Editing a nanobody against fructose PTS transporter subunit IIA

Target, fructose PTS transporter subunit IIA: MNKEIFNEEHILFDTTSTTQDEAFKSIASFAFEKGYVSDKEEFYNGLKQREEEATTGFKDHIAIPHSKNKAVLKPGMFLVKFANDIPWNALDQKDVKVGFALTIPEEGATEHLKLLSLIARKLIDNQFREGILNENEPNKLAEIIDEISF

Starting nanobody, numbered sequentially along the chain: QVQLVESGGGLVQAGGSLRLACIASGRDFSDFVMAWFRQAPGKEREFVAAISASGDKTYYGESVKGRFTISRDNAKNTVYLQMNRLKPEDTAVYFCAATIPFFSYVRHPELPLFWGQGTQVTVSS

Modelled complex:
Amino acid sequence: MNKEIFNEEHILFDTTSTTQDEAFKSIASFAFEKGYVSDKEEFYNGLKQREEEATTGFKDHIAIPHSKNKAVLKPGMFLVKFANDIPWNALDQKDVKVGFALTIPEEGATEHLKLLSLIARKLIDNQFREGILNENEPNKLAEIIDEISF
Amino acid sequence: QVQLVESGGGLVQAGGSLRLACIASGRDFSDFVMAWFRQAPGKEREFVAAISASGDKTYYGESVKGRFTISRDNAKNTVYLQMNRLKPEDTAVYFCAATIPFFSYVRHPELPLFWGQGTQVTVSS
């Protein structure tokens, strides 16, 4: 895995969010603090706008919130584990426990959308999903995520 | 692990019609956005049509809009492409694809997770 795309410091344990809106604010703040977006409010609005097109809730308690956004400085992936189950209107109607959040620059977006497909392909694998859902140590989570090949 | 098998291709005169079918085997067919792509000799694979997992949204490439209709039957794990008023320019191998369930991205030929083997459609003038 490209360490600039994802590393152990991209893991957020969110203990307070109970709604999707709070989750989007939490994700946007984290991406901003890590230097991936130039404006957290702009990125937050981008996440909301993308969600209005169609849910980013994938299946089995996992969502892939993402935004192609001019506030994105560099492409990144962030793993967010929620302590509270988050309503997301997911495709299977299950609440979300884990998010794979993506920052996607407006330039070169097609290449970075390939990461979305790789995540989705890996999420078909039950063992990978269960590993992400049940593991709480950051270094072990990062090892599981390294199974996503670029 | 989804296998996709297309059928219904063949030779047809310009102005005619064909109906393609794609039968999916494997689990979770109803979880996928389904799409048709086509590839003419010497050209890149071109998006034709897509349908949402529930079947409530459809999207068409500009060159086929108004002539082609995509539909799905989730009970039979089958997606269809009805092709009317066919033109010689529609001659291609038609591929069924299962793609990520984010409908906004259906045009991107690099995003499908699974592809069928293709079925030949030839439209004579």

Every structure and effect on binding described here is computed rather than measured.

Round 1. If p.Tyr105Trp + p.Leu111Ala + p.Phe114Tyr is introduced into the binder's CDR3, binding is predicted to weaken greatly. In the starting design, binder Tyr105 hydrogen-bonds to target Arg50 and His66, while binder Leu111 and Phe114 rest against target Leu113 and Ile124, respectively. The variant cannot be placed reliably on the target. Tryptophan lacks the hydroxyl and alanine offers less nonpolar surface, and either loss may contribute. The starting design stays.

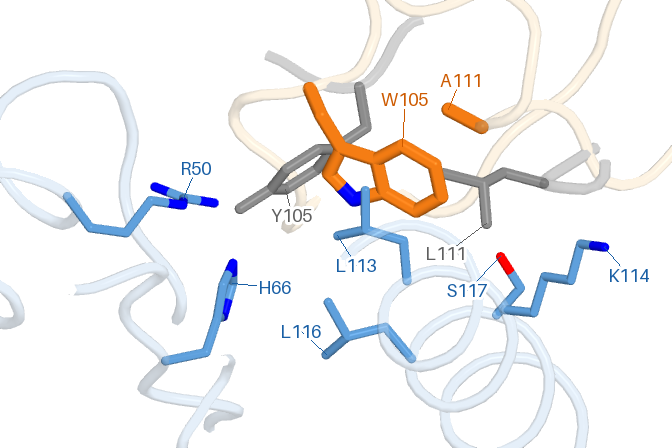
Binder edits p.Tyr105Trp + p.Leu111Ala near target Arg50, His66 and Leu113, with old side chains gray, new ones orange and target residues blue. Each close-up shows one of several predicted models, with close polar atoms joined by dashes; the description keeps to bonds found in a majority of the models.

Round 2. The modelled interaction of the p.Phe32Ile + p.Phe102Val variant loses strength against the starting design. Binder Phe32 in CDR1 touches target Ile124, and binder Phe102 in CDR3 meets target Thr56, Ile64 and Leu116. Smaller, branched side chains may fill these sites poorly, though no dependable pose shows it. Both edits are dropped.

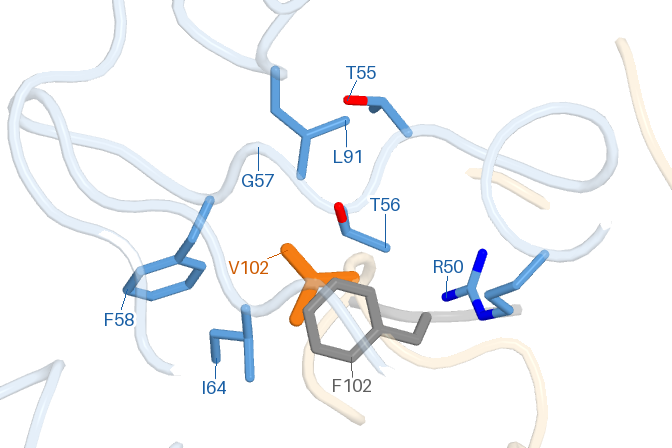
Binder edit p.Phe102Val near target Thr56, Phe58 and Ile64.

Round 3. Evaluating p.Asp31Tyr + p.Phe102Tyr suggests better predicted binding. In CDR1, binder residue 31 trades a salt bridge with target Lys59 for packing against target Leu91 and Asp92. Binder residue 102 keeps its contact with target Leu116 but exchanges target Thr56 and Ile64 for Arg50, His66 and Leu113. A ring with a polar tip plausibly suits these mixed surroundings, but the two edits cannot be judged separately. Both are carried forward.

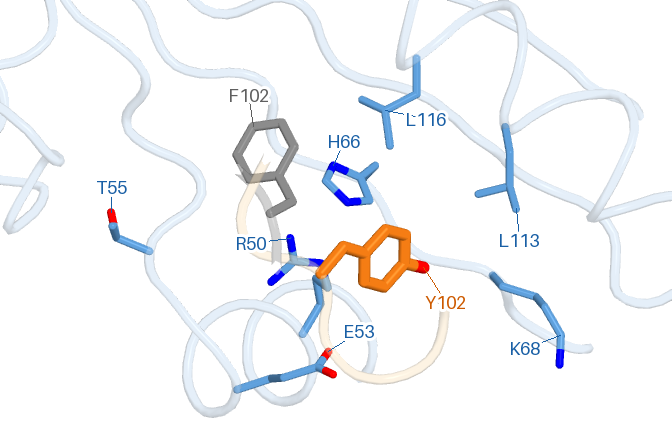
Binder edit p.Phe102Tyr near target Arg50, His66, Leu113 and Leu116.

Round 4. If p.Pro101Gly + p.Ser104Gly is engineered into CDR3, the target is expected to find the binder a far looser partner. Before the edits, binder Pro101 lies against target Leu91 and makes a backbone hydrogen bond to target Arg50, while binder Ser104 hydrogen-bonds to target Glu53. The variant's placement is uncertain. Two glycines probably slacken the loop, besides removing the serine hydroxyl. Neither is kept.

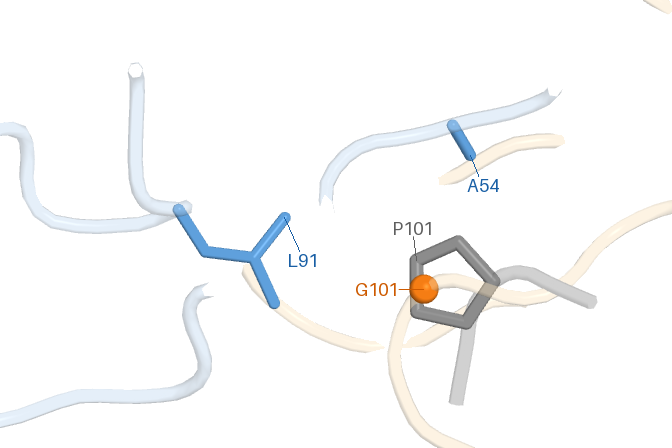
Binder edit p.Pro101Gly, overlaid on the earlier design's pose beside target Ala54 and Leu91.

Round 5. The p.Phe103Val + p.Glu110Asn + p.Pro112Asn variant is predicted to bind far worse. In the unedited CDR3, Phe103 covers target Glu53 and Ala54, binder Glu110 contacts target Thr110, Lys114 and Ser117, and binder Pro112 only grazes that serine. No trustworthy pose emerges afterwards. Losing a negative charge near the lysine, or the proline's rigidity, could be responsible. The edits are discarded.

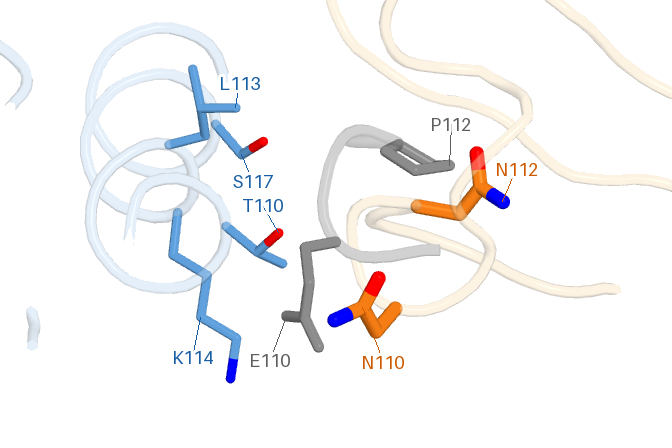
Binder edits p.Glu110Asn + p.Pro112Asn near target Thr110, Lys114 and Ser117.

Round 6. Versus the best design so far, the p.Tyr31Ser + p.Phe32Tyr variant is predicted to be about as good a binder. Binder Ser31 still reaches target Leu91 but loses Asp92. Binder Tyr32 only brushes target Lys59 and Ile124, whereas phenylalanine sits against the isoleucine. This part of CDR1 therefore appears fairly tolerant. The binder keeps Tyr31 and Phe32.

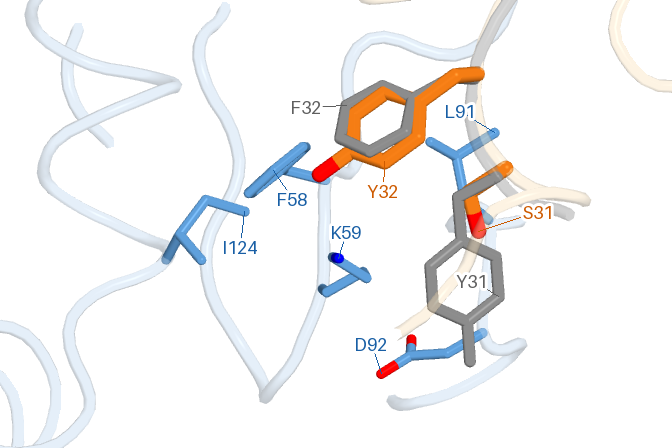
Binder edits p.Tyr31Ser + p.Phe32Tyr near target Lys59, Leu91, Asp92 and Ile124.

Round 7. If p.Tyr31Gly + p.Tyr105Val is introduced, computed binding weakens sharply. In the best design so far, binder Tyr31 contacts target Leu91 and Asp92, and binder Tyr105 hydrogen-bonds to target Lys68 and leans on target Leu113. The variant has no settled pose. Since position 31 accepts serine in round 6, suspicion falls on valine's short reach and missing hydroxyl, although glycine may also unsettle CDR1. Both tyrosines stay.

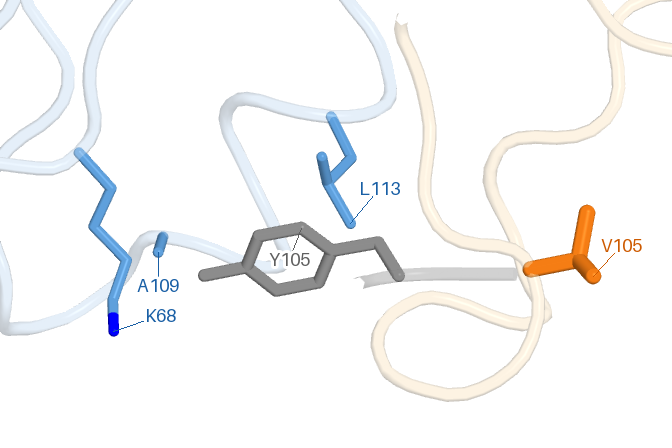
Binder edit p.Tyr105Val, overlaid on the earlier design's pose beside target Lys68, Ala109 and Leu113.

Round 8. The modelled interaction of the p.Ser104Ile + p.Leu111Pro variant loses much strength against the best design so far. Beforehand, binder Ser104 hydrogen-bonds to target Glu53, and binder Leu111 makes a backbone hydrogen bond to target Ser117. The new contacts cannot be assigned reliably. Isoleucine's side chain cannot donate a hydrogen bond to a carboxylate, and proline may distort the CDR3 backbone. Neither edit is retained.

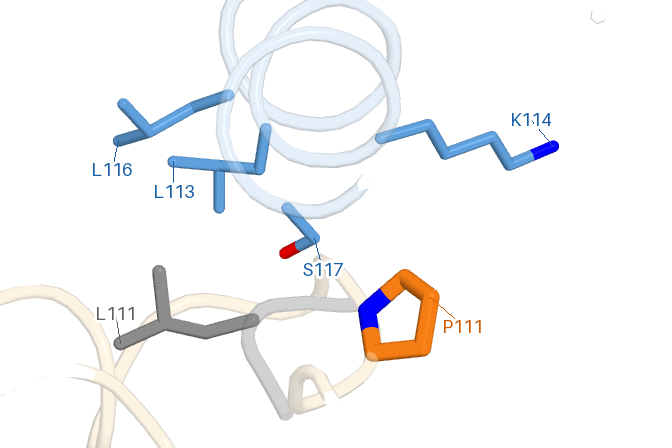
Binder edit p.Leu111Pro, overlaid on the earlier design's pose beside target Leu113, Leu116 and Ser117.

Round 9. Evaluating p.Leu113Ile + p.Phe114Ile points to better predicted binding. At the end of CDR3, binder residue 113 gives up a backbone hydrogen bond to target Arg121, but its packing spreads from target Ser117 and Ala120 to include Arg121 and Ile124. Binder residue 114, previously against those last two, now just skims target Ile124. Binder Ile113 may fit this helix face more snugly, though neither edit is tested alone. Both are carried forward.

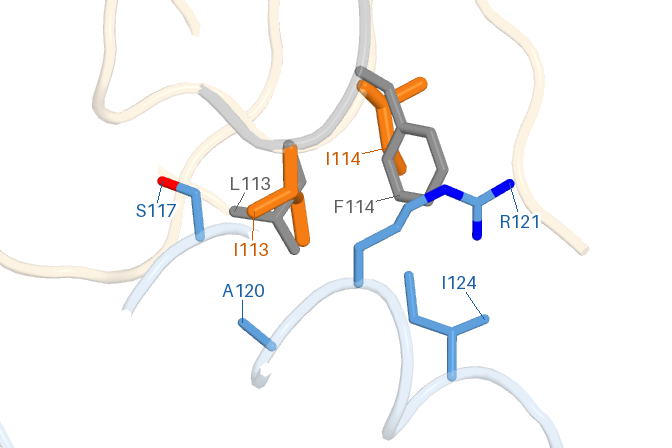
Binder edits p.Leu113Ile + p.Phe114Ile near target Ser117, Ala120, Arg121 and Ile124.

Round 10. If p.Arg27Tyr + p.Ala53Leu + p.Phe103Pro is engineered in, the binder becomes a tighter predicted partner. Binder residue 27 in CDR1 has no lasting target contact either way, and binder Leu53 in CDR2 gains only a glancing one with target Leu91. Binder Pro103 stays against target Glu53 but lacks the earlier backbone hydrogen bond. Elsewhere, binder Tyr31 and Phe32 pick up target Lys59 and Phe58, respectively, while binder Asp28 loses its salt bridge. Proline may stiffen CDR3 usefully, but the gain belongs to the set, and all three edits are kept.

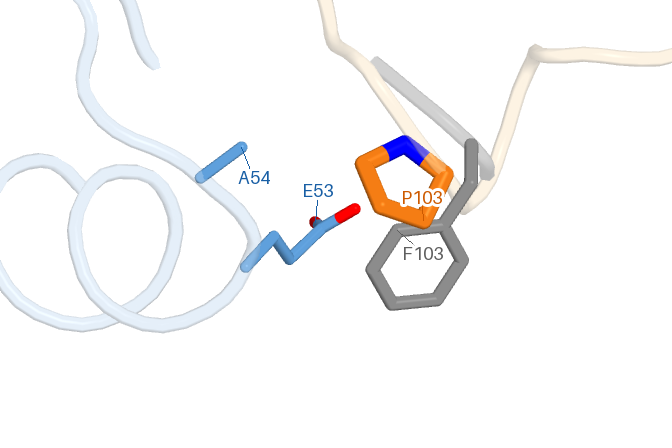
Binder edit p.Phe103Pro near target Glu53 and Ala54.

Round 11. The p.Thr99Ile + p.Pro112Val variant is predicted to bind worse. Before and after, binder residue 99 has no persistent target contact and binder residue 112 hardly reaches target Ser117. However, binder Pro101 loses its hydrogen bond to target Arg50, and binder Tyr102 leaves target Glu53 and Leu113. Despite new contacts with target Ala120 and Ile124, CDR3 seems less well seated. The edits are dropped.

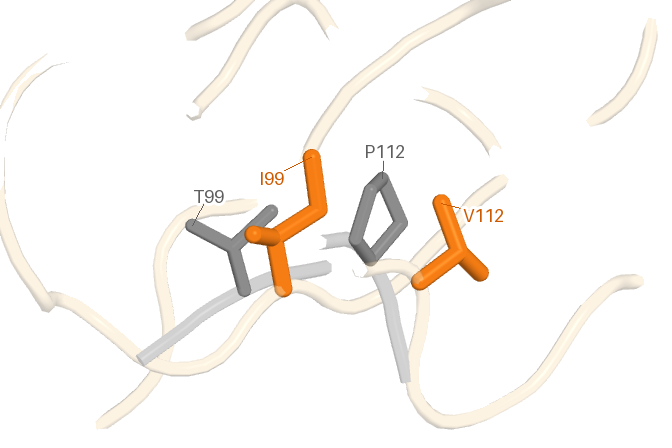
Binder edits p.Thr99Ile + p.Pro112Val, with no target residue near enough to draw.

Round 12. Versus the best design so far, the p.Val33Ala + p.Val106Ala variant is expected to be a much weaker binder. Neither position, in CDR1 and CDR3 respectively, holds a target contact as valine or alanine. Yet binder Ile100, Pro101 and Tyr102 lose interactions with target Phe58, Arg50 and Glu53, respectively, while other contacts form. One or both valines may brace the loops from within. Both stay.

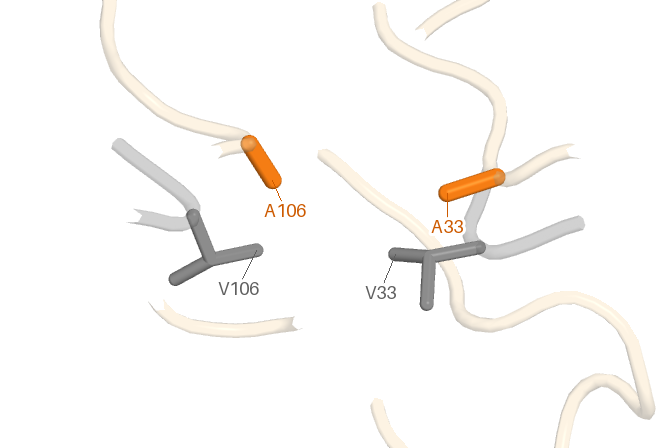
Binder edits p.Val33Ala + p.Val106Ala, with no target residue within drawing range.

Round 13. If p.Ser54Asn + p.Pro112Val is introduced, binding is predicted to weaken. Binder residue 54 in CDR2 has no stable contact in either form, and binder residue 112 loses its faint touch on target Ser117. Binder Tyr102 also loses its packing with target Glu53, and binder Ser104 its backbone hydrogen bond there. With round 11, this hints that binder Pro112 shapes CDR3, although it is never edited alone. Neither edit is kept.

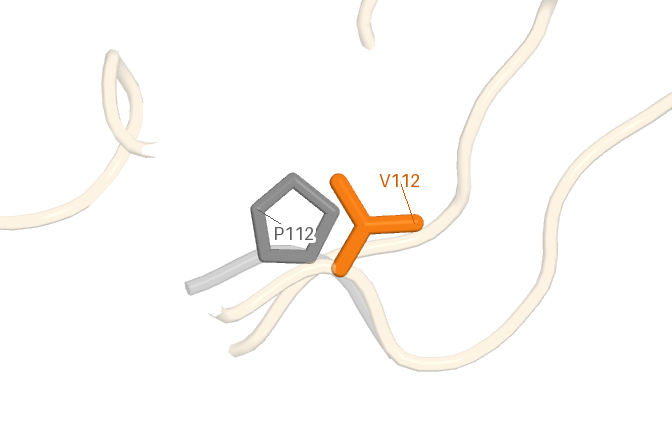
Binder edit p.Pro112Val, with no target residue close enough to show.

Round 14. The computed interaction of the p.Pro101Glu + p.His108Ile variant falls far below that of the best design so far. Binder Glu101 replaces proline's backbone bond to target Arg50 with a salt bridge, and swaps target Leu91 for His66 and Leu116. Binder Ile108 scarcely reaches target Thr110 and Leu113, where histidine packs. The new salt bridge apparently cannot offset lost packing or loop rigidity. Both edits are discarded.

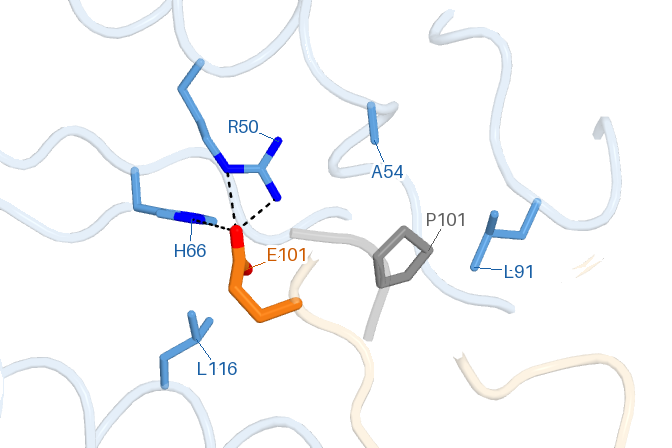
Binder edit p.Pro101Glu near target Arg50, His66, Leu91 and Leu116.

Round 15. Evaluating p.Ser104Asn + p.Leu111Ala suggests far poorer predicted binding. Binder Asn104 merely brushes target Glu53, losing serine's side-chain and backbone hydrogen bonds. Binder Ala111 lies against target Leu113 and makes a backbone hydrogen bond to target Ser117, where leucine by now has only marginal contact. Position 104 is thus the likelier cause, consistent with rounds 4 and 8. The edits are not kept.

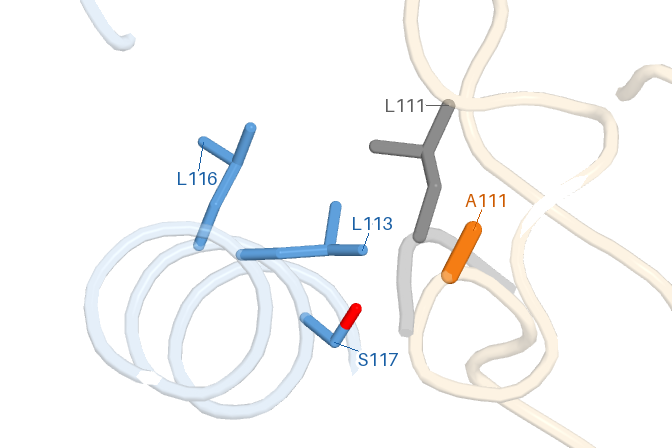
Binder edit p.Leu111Ala near target Leu113, Leu116 and Ser117.

The best design overall comes from round 10 and carries p.Arg27Tyr + p.Asp31Tyr + p.Ala53Leu + p.Phe102Tyr + p.Phe103Pro + p.Leu113Ile + p.Phe114Ile. It is predicted to bind far better than the start, with moderate confidence in the modelled interface.

Final sequence: QVQLVESGGGLVQAGGSLRLACIASGYDFSYFVMAWFRQAPGKEREFVAAISLSGDKTYYGESVKGRFTISRDNAKNTVYLQMNRLKPEDTAVYFCAATIPYPSYVRHPELPIIWGQGTQVTVSS

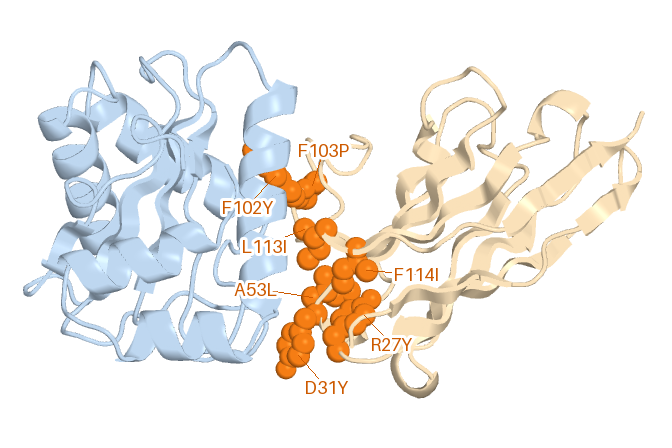
The whole final complex, with the target pale blue, the binder pale orange and side chains that differ from the start as orange spheres.

Against this target, the predictions favor an interface carried mainly by CDR3, though each positional preference is inferred from combined edits. They favor nonpolar binder Ile100 against target Phe58 and Leu116, then binder Tyr102, flanked by prolines, among target Arg50, Glu53, His66, Leu113 and Leu116. Hydroxyls suit the charged partners: small binder Ser104 for target Glu53 and long binder Tyr105 for target Lys68. Along the target's helical surface, they favor binder His108 by target Thr110, acidic binder Glu110 by target Lys114, and aliphatic binder Ile113 and Ile114 toward target Ile124. In CDR1, the rings of Tyr31 and Phe32 add packing but seem more replaceable.

The predictions argue against replacing binder Pro101, Ser104 or Tyr105, or removing the ring at binder position 102. They also discourage shrinking binder Val33 and Val106 or exchanging binder Pro112, which have little or no contact with the target but may hold the loops in shape.